User: The target is a peptidoglycan-binding protein from Actinomycetes, possibly one domain of it: MRRLRVSAGLLVATAAMAVAGAPMAHASGNESPQYWNPICLAHGSQNWTVDGGTIPVPTEQLQYGNPYGTADCVEFLQALLGIPEDGSFGPQTNAAVRSFQQANLVRGYCGPVDGIVGPRTWFCLMAQN
The starting minibinder has 81 residues: RFFKNFRISRKAFRLFLKIFAKAKDEGEDFEIDEDIIEAIKKKFPDNYEDFLEFFKEFAELYRENRGKKKKKKFYFKKEKQ

Co-folded model of the target and the binder:
């Protein structure tokens, strides 16, 4: 029983793999999908630590009006927010980011309500999913 | 195109993140070794093969990108509130 180098308290239940092909009935950004494609992390990532918890967050900073974000990372963000994964950081994505930031403002480490997805906001999006 | 339509479950995603974070802390490439394969098979006995394929392809892509982006990019963090 060789332990993974990471003591993950993560165990359990097969995700609903059989339903992975039907994520189309999505609500308008109010549901998180139970499945993610984290390919964004391969484009670049950095370890971010809060309260002893470390998550490898994307190095890409995403925001409305920034043409340099990759579609892979915008799709990843949209999946974490539970909104359509169209790969475009538009007004709906901006509103969803700001709503997430507002809802988590009291935690103190998820970033300000500015619609900008940097390492703090990435951390909280990924830690809760 | 396996990456395009593949998704991993929440629990597979969390396991992946822990493995990846540890590899980054140790300065190693992200590699799938036998201990990781065994852990995945125990957690997902009925469908681990797709997760292993994803992890292998991710590791290859990450290694390629890491080799190309050695320099630290410009930090552009707003500190204003």
């Amino acid at each position: 029983m060789r332990r993974l180098r990471v003591s993950a308290g993560l165990l359990v239940a097969t995700a609903a793999m059989a339903v992975a092909g039907a994520p189309m009935a999505h609500a308008s950004g109010n549901e998180s999908p139970q499945y993610w494609n984290p390919i964004c992390l391969a484009h670049g990532s950095q370890n971010w630590t809060v309260d002893g918890g470390t998550i490898p967050v994307p190095t890409e900073q995403l925001q409305y009006g920034n043409p340099y974000g990759t579609a892979d990372c915008v799709e990843f963000l949209q999946a974490l927010l539970g909104i359509p994964e169209d790969g475009s950081f538009g007004p709906q994505t901006n509103a969803a980011v700001r709503s997430f930031q507002q809802a988590n403002l009291v935690r103190g480490y998820c970033g300000p309500v500015d619609g900008i997805v940097g390492p703090r906001t990435w951390f909280c999006l990924m830690a809760q999913n | 195109r396996f990456f395009k339509n593949f998704r991993i479950s929440r629990k597979a995603f969390r396991l992946f993140l822990k493995i990846f974070a540890k590899a980054k802390d140790e300065g190693e490439d992200f590699e799938i070794d036998e201990d990781i394969i065994e852990a995945i098979k125990k957690k997902f006995p009925d469908n681990y093969e797709d997760f292993l394929e994803f992890f292998k392809e991710f590791a290859e892509l990450y290694r390629e990108n890491r080799g190309k982006k050695k320099k630290k990019k410009f930090y552009f963090k707003k500190e204003k509130q």
Where do they meet?

Advisor: The binder's first strand pairs with target Trp36, its first helix lies across Trp36, Pro38, Leu41 and Pro56, and its third helix covers Ala42. All structures and effects on binding here are a model's predictions, not measurements.

User: What do binder mutations I8R and A21F do?

Advisor: Computed binding goes down sharply. Binder Ile8 rests against target Pro38, and Ala21 against target Pro56, but the mutant has no reliable placement. Burying a charge or crowding the helix could each be responsible.

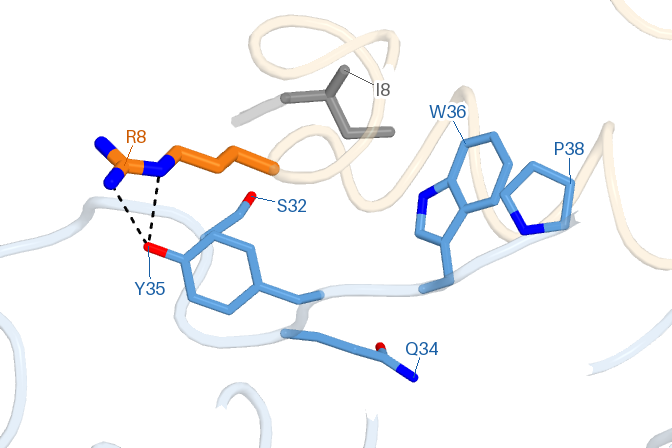
I8R near target Tyr35, Trp36 and Pro38, with the old side chain gray, the new orange and target residues blue. Only one of the repeated predictions is pictured each time, with dashes for its possible hydrogen bonds; a bond that most other predictions lack is treated as absent in the text.

User: And K24V with R66Q?

Advisor: The modelled interface improves, making this the incumbent. Binder Lys24 hydrogen-bonds to target Ser45's backbone, whereas Val24 nestles against Ser45, Gln46 and Asn47, which may suit a compact side chain. Binder position 66 has no lasting contact either way. The pose shifts and binder Lys4 gains salt bridges to target Asp72 and Glu75, so credit is uncertain.

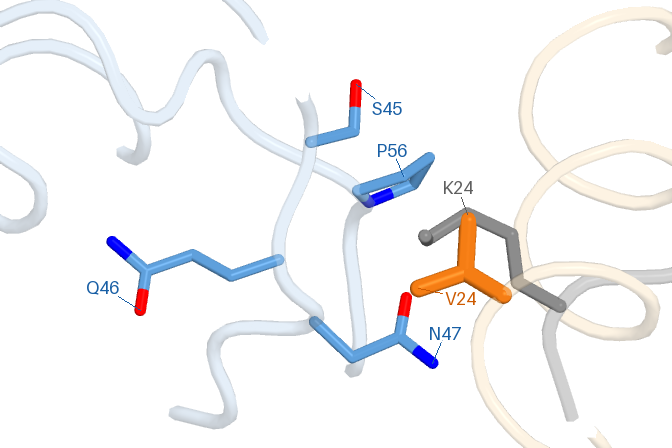
K24V beside target Ser45, Gln46 and Asn47.

User: What about S9R and V24I?

Advisor: They are predicted to be very harmful. Binder Ser9 only grazes target Gln34 and Trp36, while Val24 already fits against the target. Either larger replacement might crowd its site, but no dependable pose remains to check.

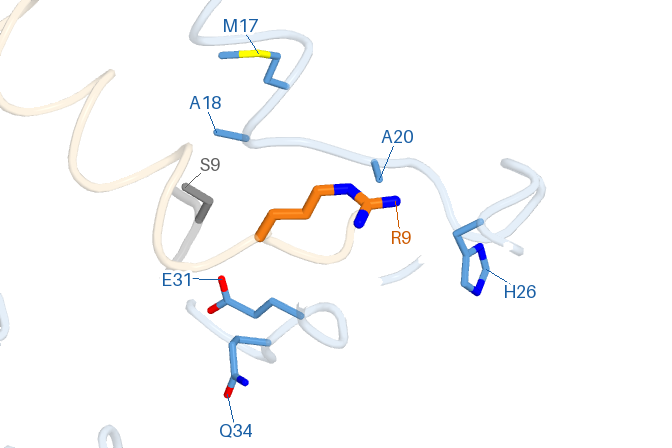
S9R near target His26, Glu31 and Gln34.

User: F16Y with V24A?

Advisor: This mutant is far inferior by the score, and its placement is uncertain. Binder Phe16 contacts target Pro38 and Leu41, a greasy setting that may disfavor a hydroxyl. Alanine could also forfeit Val24's packing.

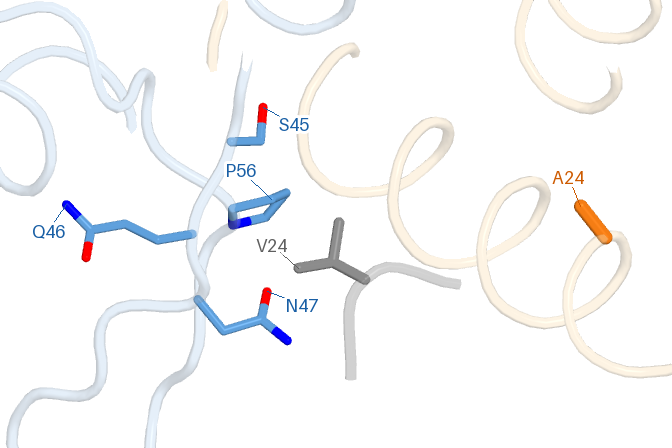
V24A overlaid on the earlier pose, beside target Ser45, Gln46 and Asn47.

User: F20N alone?

Advisor: The modelled interface deteriorates severely. Binder Phe20 spans target Leu41, Ser45 and Pro56. Small, polar asparagine probably cannot cover that largely hydrophobic patch, and no convincing pose survives.

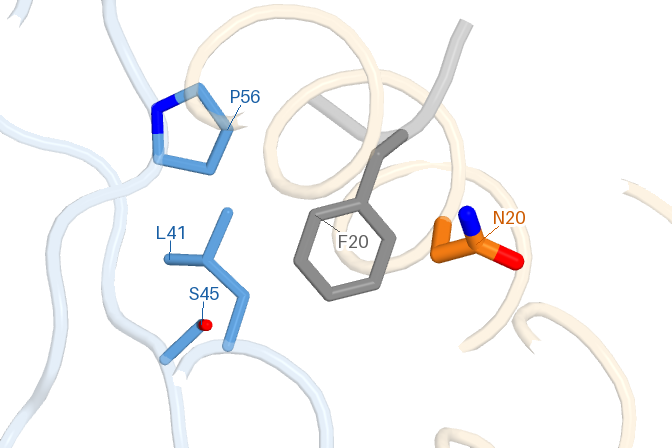
F20N overlaid on the earlier pose, with target Leu41, Ser45 and Pro56.

User: How do R10V and D25N fare?

Advisor: Computed binding drops steeply, with no settled pose. Binder Arg10 lies against target Trp36 and hydrogen-bonds to the backbones of Gln128 and Asn129, while Asp25 merely brushes target Asn47. Losing arginine's reach is a plausible but unisolated cause.

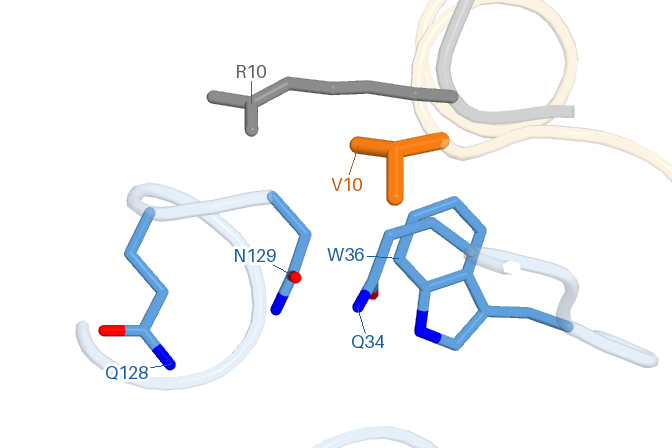
R10V overlaid on the earlier pose, near target Trp36, Gln128 and Asn129.

User: R10A, R14K, D46E and Y62L together?

Advisor: The set is predicted to be highly harmful, leaving the docking unresolved. Besides removing binder Arg10, it replaces Tyr62, which leans on target Ala42. Binder Arg14 only skims target Asn129 and Asp46 has no stable partner, making them weaker suspects.

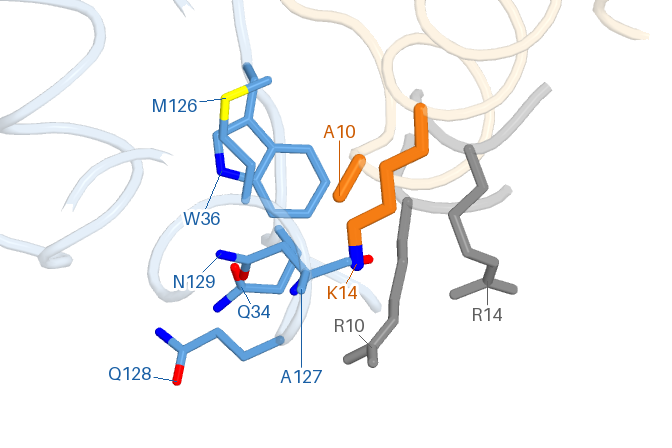
R10A and R14K overlaid on the earlier pose, near target Trp36, Met126 and Asn129.

User: What of K4R, A21D, F58L and L61H?

Advisor: By the score, this is much inferior, with no trustworthy pose. Arginine keeps binder Lys4's charge, but Asp21 would bring a charge against target Pro56. Binder Phe58 and Leu61, which flank target Ala42, also change, so the cause is unresolved.

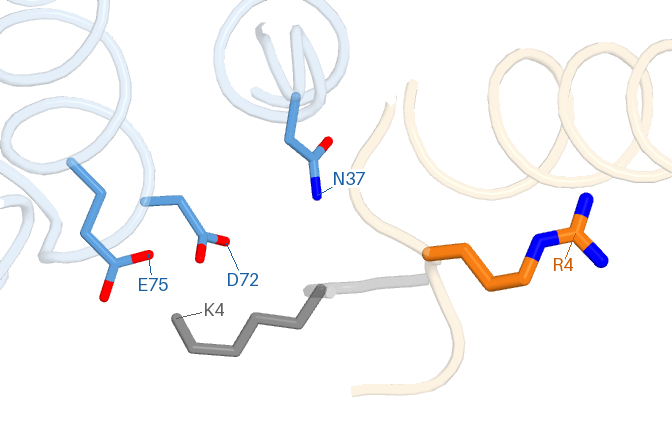
K4R overlaid on the earlier pose, with target Asn37, Asp72 and Glu75.

User: N5E and R10K?

Advisor: Computed binding goes up, and both are carried forward. Binder Lys10 keeps the packing against target Trp36 and Asn129, trading arginine's hydrogen bonds for a backbone pairing with Gln34. A long, positive side chain may be what suits this spot. Binder Glu5 loses a faint contact with target Asn37, the pose moves, and Lys4 loses its bridge to target Glu75. These contacts don't clearly explain the gain.

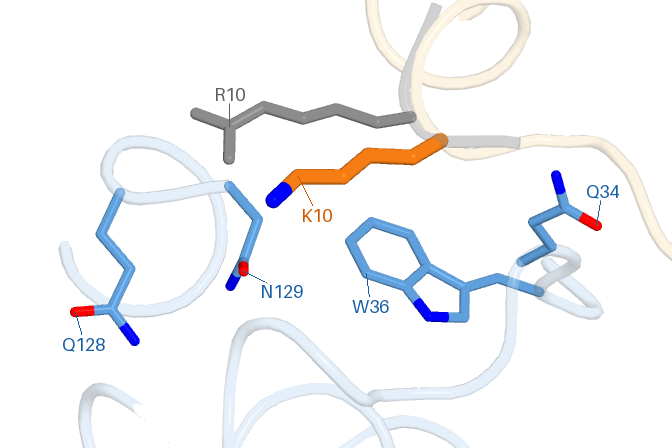
R10K among target Gln34, Trp36 and Asn129.

User: What happens with R1S, F2L, F6A and I8L?

Advisor: The combination is predicted to be helpful and becomes the incumbent. Binder Leu8 retains its contacts with target Trp36 and Pro38 and adds Met24. As the pose shifts, binder Arg7 and Ser9 form backbone bonds with target Ala25 and Pro23, plausibly securing the strand's other edge. Binder Ala6 preserves a backbone bond to target Asn37, and positions 1 and 2 remain unengaged. No single mutation can be credited.

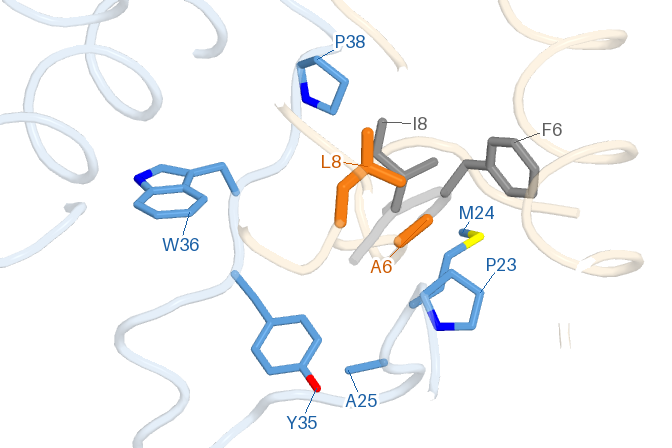
I8L and F6A near target Pro23, Met24, Trp36 and Pro38.

User: K18R and F76K?

Advisor: They are predicted to be harmless, but the incumbent stays. Neither binder position holds a target contact before or after. New packing elsewhere, including binder Phe13 on target Pro38, brings no clear benefit.

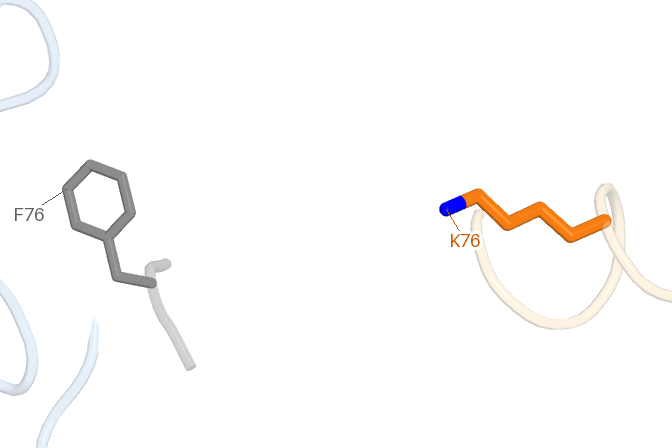
F76K with the old binder overlaid on the new pose and no target residue close enough to draw.

User: F20L with F74Y?

Advisor: The modelled interface deteriorates. Binder Leu20 still reaches target Leu41 and Pro56 but loses Ser45, while binder position 74 stays off the interface. Together with F20N, this suggests that position 20 prefers a large hydrophobic ring.

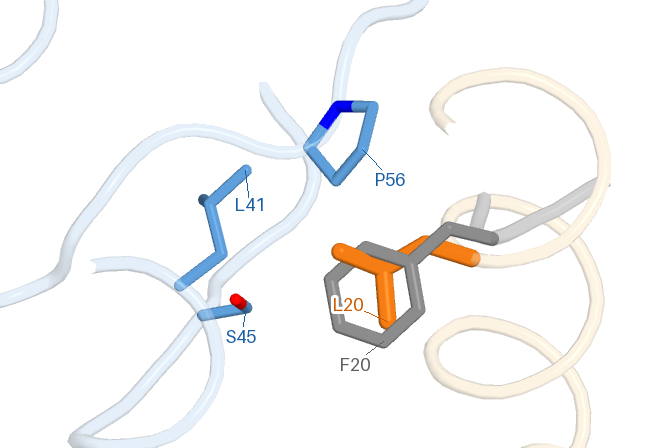
F20L against target Leu41, Ser45 and Pro56.

User: And N47E, in a binder loop?

Advisor: Computed binding is about level, so it isn't kept. Binder Asn47 sits against target Pro23; Glu47 instead grazes target Ala8 and Gly9 in a shifted pose. Gains such as binder Phe51 on target Leu10 may offset losses such as Arg7's bond to target Ala25.

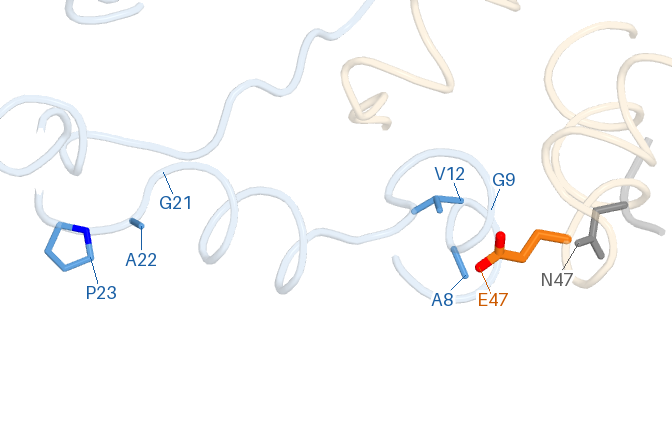
N47E near target Ala8, Gly9 and Pro23.

User: D25W and F74M?

Advisor: Computed binding falls a long way, without a credible pose. Binder Asp25 lightly contacts target Asn47, and Phe74 has no steady partner. Tryptophan may be too bulky there, though a folding effect from Met74 is also possible.

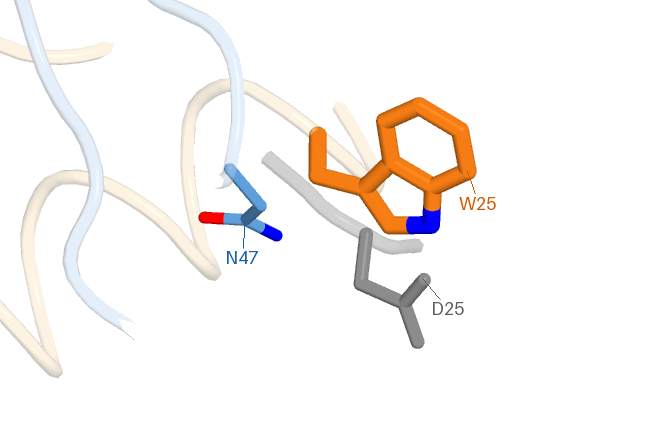
D25W overlaid on the earlier pose, beside target Asn47.

User: F58A alone?

Advisor: This mutant is superior by the score and takes over as incumbent. In the third helix, binder Phe58 presses on target Pro38, Leu41 and Ala42, whereas Ala58 scarcely reaches Ala42. Binder Phe13 gains target Pro38 and Phe54 gains target Asn37, although Phe20 loses target Ser45. Removing the ring may let its neighbors settle better.

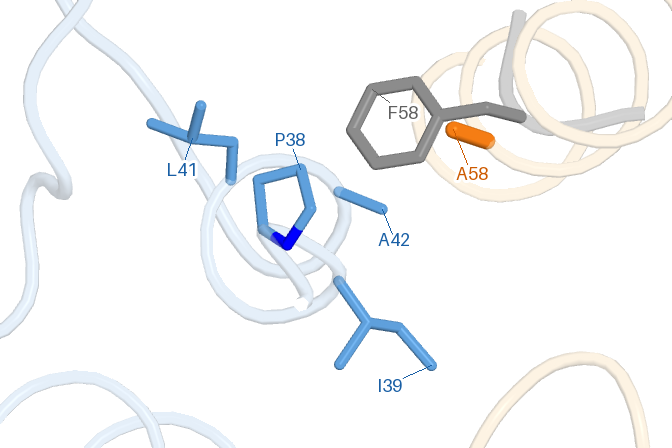
F58A facing target Pro38, Leu41 and Ala42.

User: F3L and F54Y?

Advisor: The modelled interface rates about the same, and the incumbent stands. Binder Leu3 keeps its backbone bond to target Asn37 and adds packing on Ile39. Tyr54 loses phenylalanine's contacts with target Met24, Asn37 and Pro38. The effects may cancel.

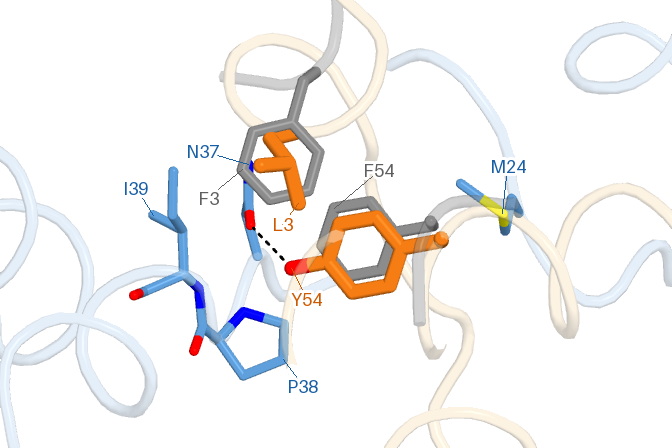
F54Y and F3L near target Met24, Asn37, Pro38 and Ile39.

User: Which design is best overall?

Advisor: The one carrying R1S, F2L, N5E, F6A, I8L, R10K, K24V, F58A and R66Q. Its interface is confidently modelled, and its predicted binding is far better than the start's.
Its sequence is: SLFKEARLSKKAFRLFLKIFAKAVDEGEDFEIDEDIIEAIKKKFPDNYEDFLEFFKEAAELYRENQGKKKKKKFYFKKEKQ

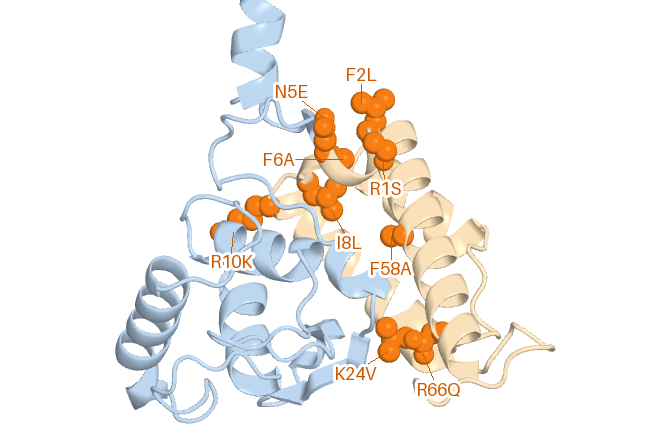
The whole final complex, with the target pale blue, the binder pale orange and changed side chains as orange spheres.

User: What does this target want from a binder?

Advisor: The predictions favor a strand region whose backbone bonds to target Trp36, Asn37, Pro23 and Ala25, with an aliphatic residue at binder position 8. Nearby, binder Lys4 and Arg7 pair with target Asp72 and Glu85.

On the first helix, they favor a long, positive residue at 10, then a hydrophobic face of Phe13, Phe16, Leu17 and Phe20 over target Trp36, Pro38, Leu41, Pro56 and Met126, ending in small Ala21 and compact Val24. On the third, they favor alanine over phenylalanine at 58, with Leu61 and Tyr62 covering target Ala42.

The clearest thing to avoid is a small, polar residue at binder position 20. Charge at 8 or 21, short side chains at 10 and added bulk at 9, 21, 24 or 25 also look unfavorable, though that evidence comes only from combined mutations.